The surface this nanobody covered, on a phage tail assembly protein from Enterobacteriaceae, was a stretch of strands and loops where glutamates lay beside small hydrophobic side chains. Every structure and binding outcome I describe came from a model, and none was measured.

The target sequence: MAQDYHHGVRVVEINEGKRGKTEIAEIVLRKPQSGALRGTRLQAIMDMDVGAMMTIIPRISTPALTAQEMAEMDPADLTALSVEVVTFLLKKSVLAGLPTA

The starting nanobody: DVQLVESGGGLVQAGGSLRVSCAASGRTYETVTSGWFRQAPGKEREFVAAITRFGSKTYYADSVKGRFTISRDSAKNTVYLQMNSLKPEDTAVYYCAAKSPRNPGGRRDPSSYAYWGQGTQVTVSS

The two are predicted to dock like this:
């Protein structure tokens, strides 16, 4: 899906999101500041390390995902969110050169 | 602060078709799912249809499934409800609504929607 870079947010549609009996079909990620990255390594984030993603995504998501929700997340949904986290770390010039940017 | 404005309501004969539109303005990047609800006189507001932010999922009340189609044009910040094979029981005020990501509650539950339009009247005559 096309992503909205305006206003420092990205909406990510996910397929298997649940909170209790309620479906969560969209998660909004906001651009992390350097403090949101604490406790992770930039290279681990760029490598889409699962541990790093489980640390950072809850800090920048709306709804704010819990540790249990992260642990139970469908791997394809985690991948979709993780791609958007990495995208936030790319320079604007790199994004402007991408075929979809 | 998101504003929703419905349009396209009116009078139509049974068996006919009508398309209602919902134009969103303001901080639209903070909205996710959009939906349509309707309220007939003396009845509670009921769910009609919903569509996710980018349209990957759509949802319909059983009473309209196969007759109504929800769609959206993201470039125009507009959501549409195409209503075909209309029946007198479809007569209602149709309301556009949008969810905030802060309220992840059920998509069919009107209390989970943060933003509402003023409504547009659809009347189906025999």
């Amino acid at each position: 899906m096309a992503q909205d870079y305006h206003h420092g947010v990205r909406v990510v549609e996910i397929n298997e999101g649940k909170r209790g009996k309620t479906e969560i079909a969209e998660i909004v990620l906001r651009k992390p500041q350097s403090g949101a990255l604490r406790g992770t390594r930039l290279q681990a984030i760029m490598d889409m390390d699962v541990g790093a993603m489980m640390t950072i995504i809850p800090r920048i998501s709306t709804p704010a995902l819990t540790a249990q929700e992260m642990a139970e997340m469908d791997p394809a949904d985690l991948t979709a969110l993780s791609v958007e986290v990495v995208t936030f770390l790319l320079k604007k010039s790199v994004l402007a050169g991408l075929p979809t940017a | 602060d998101v504003q929703l404005v419905e349009s396209g309501g009116g009078l139509v004969q049974a068996g006919g078709s009508l398309r209602v539109s919902c134009a969103a303005s303001g901080r639209t990047y903070e909205t996710v799912t959009s939906g349509w609800f309707r309220q007939a006189p003396g009845k509670e507001r009921e769910f009609v249809a919903a569509i996710t932010r980018f349209g990957s999922k759509t949802y319909y009340a059983d009473s309209v499934k196969g007759r109504f189609t929800i769609s959206r044009d993201s470039a125009k910040n507009t959501v549409y409800l195409q209503m075909n094979s209309l029946k007198p029981e479809d007569t209602a005020v149709y309301y556009c609504a949008a969810k905030s990501p802060r309220n992840p509650g059920g998509r069919r539950d009107p209390s989970s929607y943060a933003y509402w339009g003023q409504g547009t009247q659809v009347t189906v005559s025999s």

I number each chain sequentially, without an antibody numbering scheme. At the start, the binder's CDR1 lay against target H7, V9 and E26, its CDR2 around V11, E13 and E23, and its CDR3 along E23, E26, V28 and T62. Each mutant was compared with the parent sequence, meaning the best design up to that point.

The first mutant combined R53L and F54M in CDR2 with P101F in CDR3, and predicted binding was greatly reduced. In the parent, R53 had formed a salt bridge with target D4, F54 had covered target V11 and E13, and P101 had rested against V28 and T62. The mutant could not be placed reliably, so I could not single out a cause.

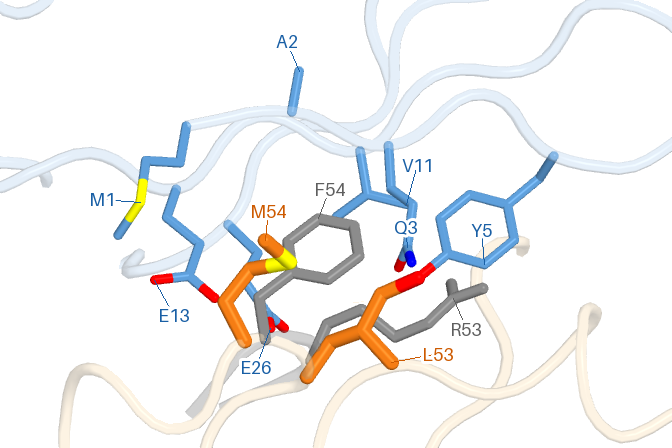
R53L and F54M near target V11, E13 and E26, with old side chains gray, new ones orange and target residues blue. Only one of the repeated predictions is pictured each time, with dashes for its possible hydrogen bonds; a bond that most other predictions lack is treated as absent in the text.

Y29D with R53L was strongly disfavored by the calculation. Again no dependable pose emerged. Y29 had leaned on target H7 and V9, and an aspartate there may have cost both ring contact and charge complementarity with this acidic surface.

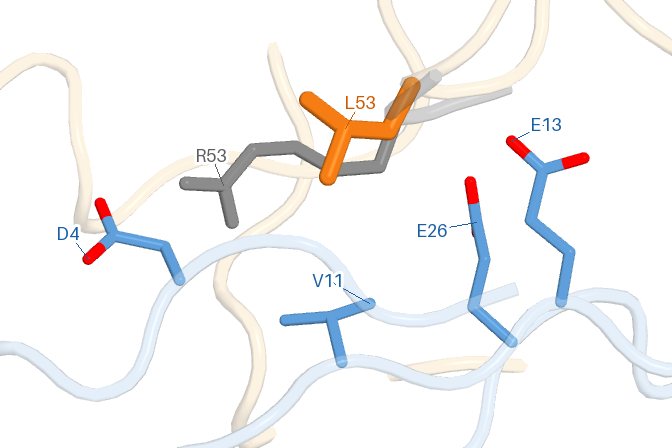
R53L beside target D4, V11, E13 and E26.

With F54Y and R102D, predicted binding was improved. Tyrosine kept the phenylalanine's contacts, reached target A2 and Q3, and added a hydrogen bond to the backbone of target V11. Position 102 only grazed target T62, before and after. The new hydroxyl was a plausible explanation, though shedding a positive charge could also have mattered. This became the parent sequence.

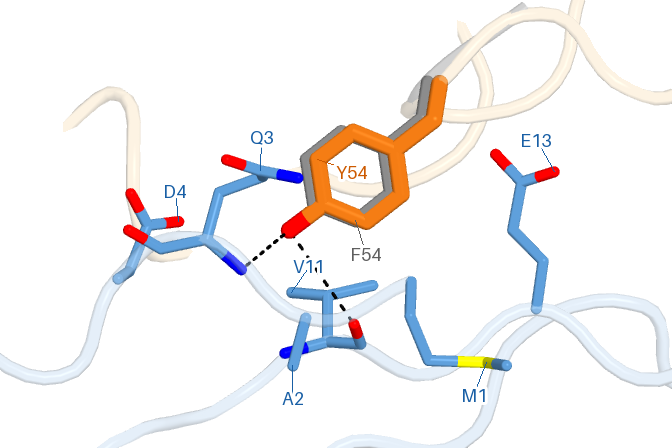
F54Y among target M1, A2, Q3, V11 and E13.

T31R, V32I and Y54G together made the nanobody less likely to bind, by the model. R31 found no steady partner, and I32 met target E26 as valine had. Glycine at 54 kept only the backbone hydrogen bond to target E13, while binder R53 lost its own. Removing the ring probably loosened CDR2.

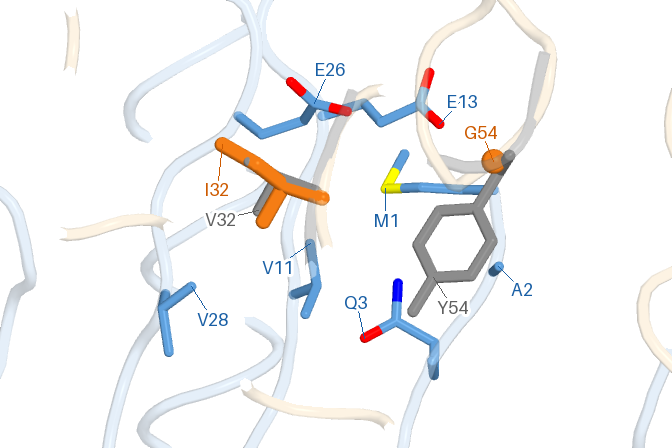
Y54G and V32I near target V11, E13 and E26.

The calculation heavily disfavored T52D, Y54S and S56D, all in CDR2. T52 and S56 had both hydrogen-bonded to target E13. The mutant had no trustworthy pose, but two new carboxylates beside a glutamate would be expected to repel it, and serine could not replace the ring.

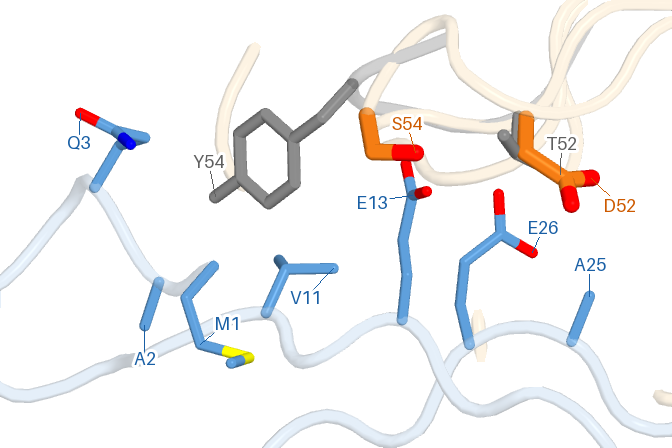
Y54S and T52D, laid onto the parent's pose, near target V11, E13 and E26.

For T33Q with Y54R, predicted binding was reduced. Glutamine kept the backbone bond to target E26 but lost threonine's additional hydrogen bond. R54 still reached target V11 and E13, yet binder residues 53, 55 and 56 all lost backbone bonds to E13. A complementary charge apparently did not make up for the disturbed fit.

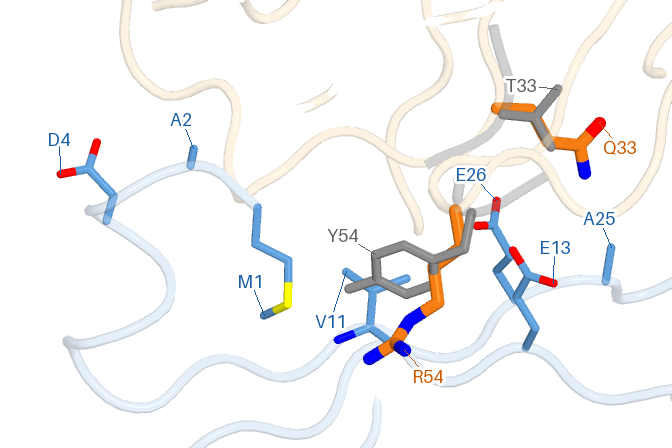
Y54R and T33Q near target V11, E13 and E26.

V32L with K57I left the binder far less likely to bind, by the model, and its position was uncertain. K57 had bonded to the backbone of target N15 and paired with E23, and isoleucine could do neither. Leucine may also have fitted poorly where V32 had met target E26.

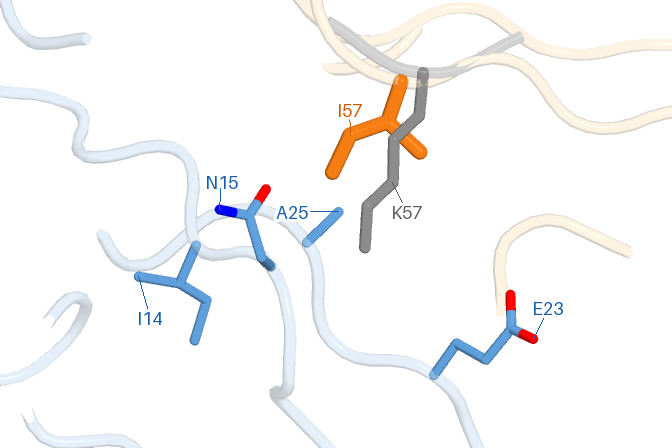
K57I beside target I14, N15 and E23.

Pairing V32L with T52G sharply reduced predicted binding, with no reliable pose. Both original residues had touched target E26, and glycine lacked the hydroxyl that T52 had offered to E13. Either substitution could have been responsible.

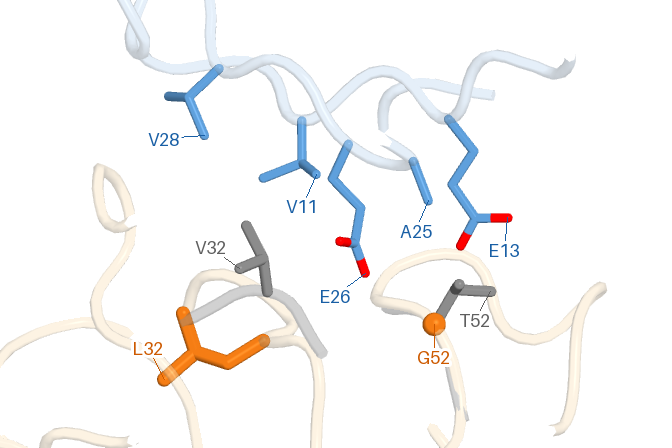
T52G and V32L, laid onto the parent's pose, near target E13 and E26.

V32N and Y54S were strongly disfavored by the calculation, which could not settle on a complex. Small polar side chains replaced the valine against target E26 and the ring over V11 and E13, presumably giving up buried surface at both places.

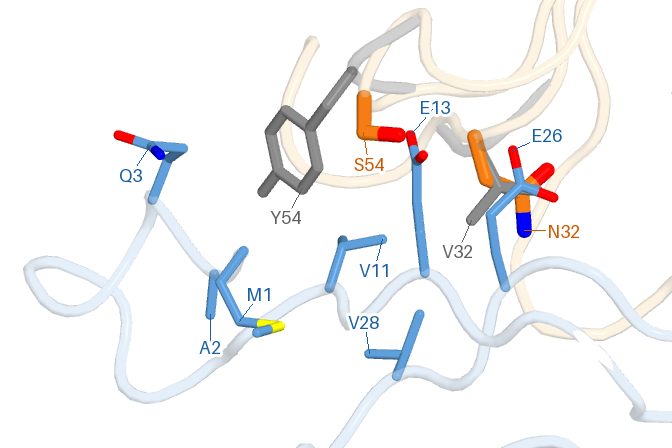
Y54S and V32N, laid onto the parent's pose, near target V11, E13 and E26.

The mutant carrying T31W, D102H and R107V was less likely to bind, by the model. Neither W31 nor H102 held a contact. R107, in CDR3, had formed salt bridges with target E23 and E26, whereas valine made only a backbone bond with E23. Binder R108 picked up E23, but the pose shifted, and binder T33, T52 and R53 each lost a contact.

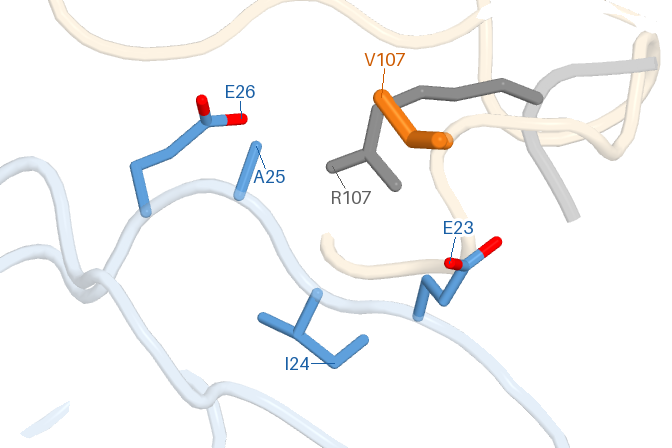
R107V beside target E23, I24 and E26.

Three CDR3 substitutions, P101I, G105I and R107P, improved predicted binding. G105 had scarcely reached target T22, but isoleucine nestled against T22, I24 and P63. I101 kept target V28 while leaving T62, and P107 lay against E23 without arginine's salt bridges. Binder D102 gained a salt bridge to target R30, although Y54 lost its bond to the V11 backbone, and K57 and Y59 lost polar bonds to E23. I inferred that new hydrophobic contact outweighed these losses, and all three were carried forward.

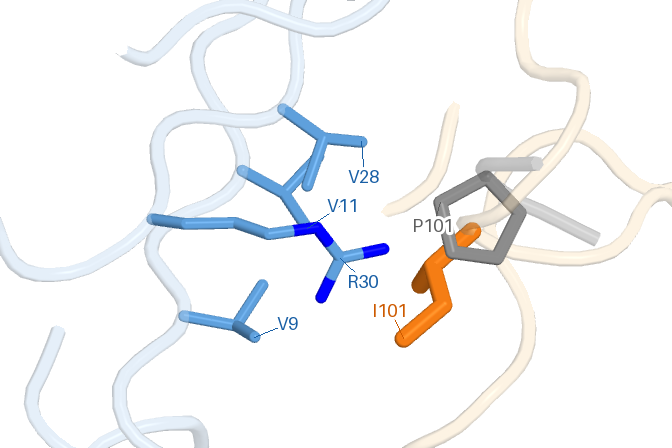
P101I near target V11, V28 and R30, with the old binder laid onto the new pose.

With Y29F and P104G, predicted binding was greatly reduced and no convincing pose remained. Y29 had hydrogen-bonded to target H7, and P104 had rested on target E26, V28 and T62. Phenylalanine lacked the hydroxyl, while glycine removed a contact surface and probably made CDR3 floppier.

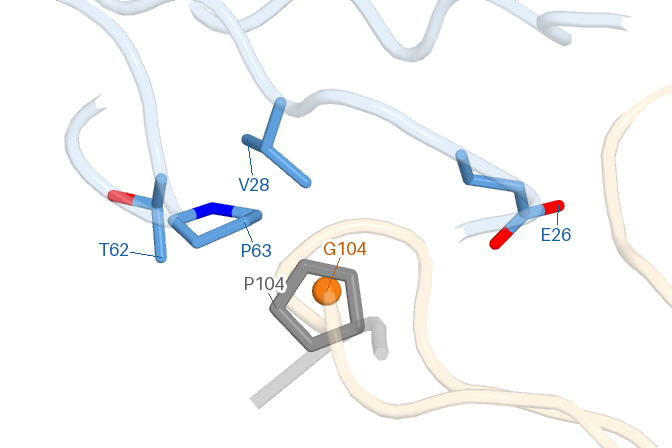
P104G near target E26, V28, T62 and P63.

R53L with S111D left predicted binding essentially unchanged, and the parent stayed. By now R53 had no salt bridge to target D4, and leucine reproduced its contact with V11 and its backbone bonds to E13 and E26. Position 111 had no lasting contact either way. The arginine's charge seemed dispensable here.

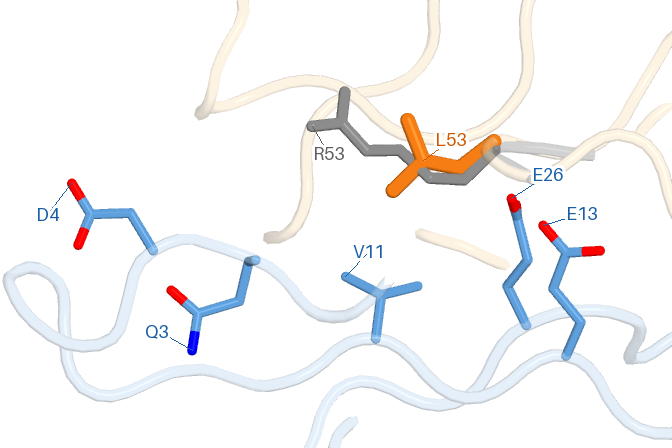
R53L near target D4, V11, E13 and E26.

The calculation strongly disfavored T52V with I105D. Valine still touched target E13 and E26 but lost the hydrogen bond to E13. Aspartate stayed by target T22 and I24 but lost P63, placing a charge against a largely nonpolar patch. Both changes looked costly, and I could not separate them.

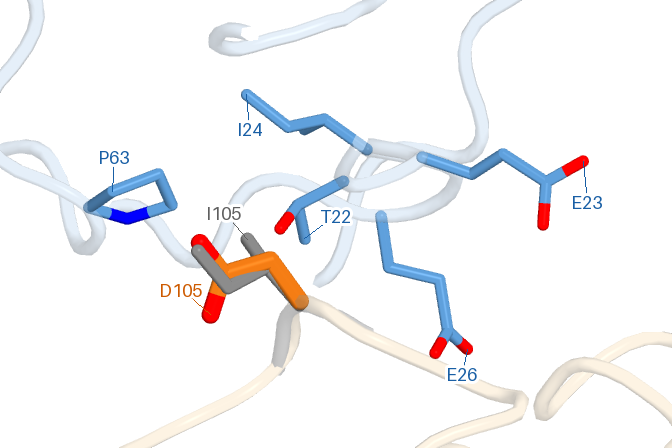
I105D beside target T22, I24 and P63.

R53L with K99L was favored by the calculation and became the parent sequence. L53 again matched arginine's contacts, position 99 had no steady target partner as either residue, and binder P104 lost touch with target E26. The contacts did not explain the gain. Since R53L had been neutral alongside S111D, I suspected an indirect effect of L99 on CDR3.

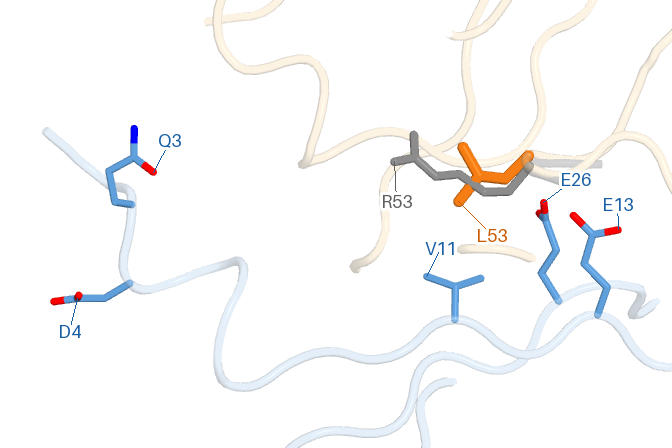
R53L near target Q3, V11, E13 and E26.

Y29L and Y59K made the design much less likely to bind, by the model. Y29 had by then been lying against target Y5 and H6, and Y59 against target E23. With no reliable pose, I could only infer that lysine's charge did not compensate for losing the two rings.

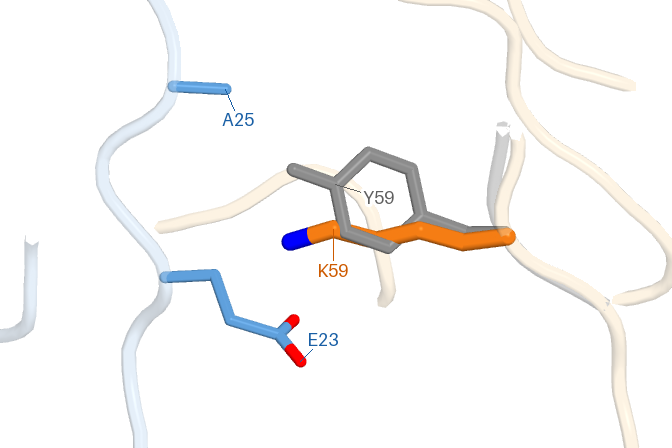
Y59K, laid onto the parent's pose, beside target E23 and A25.

For Y29T with V32I, predicted binding was about the same, so the parent was kept. T29 still met target Y5 and H6, and I32 retained V11 and E26. Position 29 therefore seemed not to require a ring, and isoleucine, beta-branched like valine, was tolerated at 32.

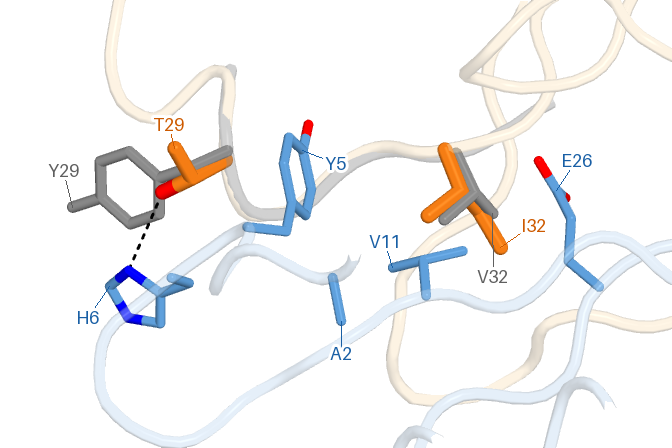
V32I and Y29T near target Y5, H6, V11 and E26.

The best design overall carried R53L, F54Y, K99L, P101I, R102D, G105I and R107P. Its predicted binding was greatly improved over the start, and its interface was modelled with confidence.

The final sequence: DVQLVESGGGLVQAGGSLRVSCAASGRTYETVTSGWFRQAPGKEREFVAAITLYGSKTYYADSVKGRFTISRDSAKNTVYLQMNSLKPEDTAVYYCAALSIDNPIGPRDPSSYAYWGQGTQVTVSS

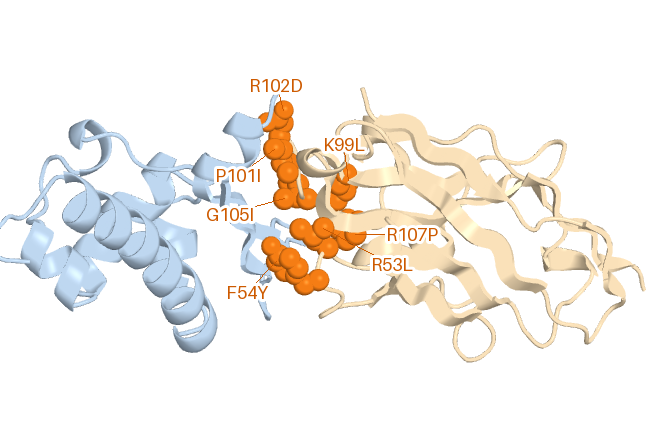
The final complex, with the target pale blue, the binder pale orange and side chains that differ from the start as orange spheres.

So what did this target want? Since substitutions always came in groups, each preference remained an inference. The predictions favored small hydroxyl side chains at binder 33, 52 and 56, which together with the CDR2 backbone hydrogen-bonded to target E26 and E13. They favored tyrosine at 54 over target V11 and E13, and valine or isoleucine at 32, while 53 accepted leucine or arginine. Binder K57 was best kept by target N15, and Y59 by E23.

In CDR3, the predictions favored nonpolar residues at 101, 104 and 105 against target V28, T62, P63 and I24, with proline at 107 and leucine at 99. Binder D102 and R108 supplied salt bridges to target R30 and E23. The things to avoid were acidic side chains facing target E13 or the I24 and P63 patch, stripping the ring from binder 54, and putting glycine in place of binder T52 or P104.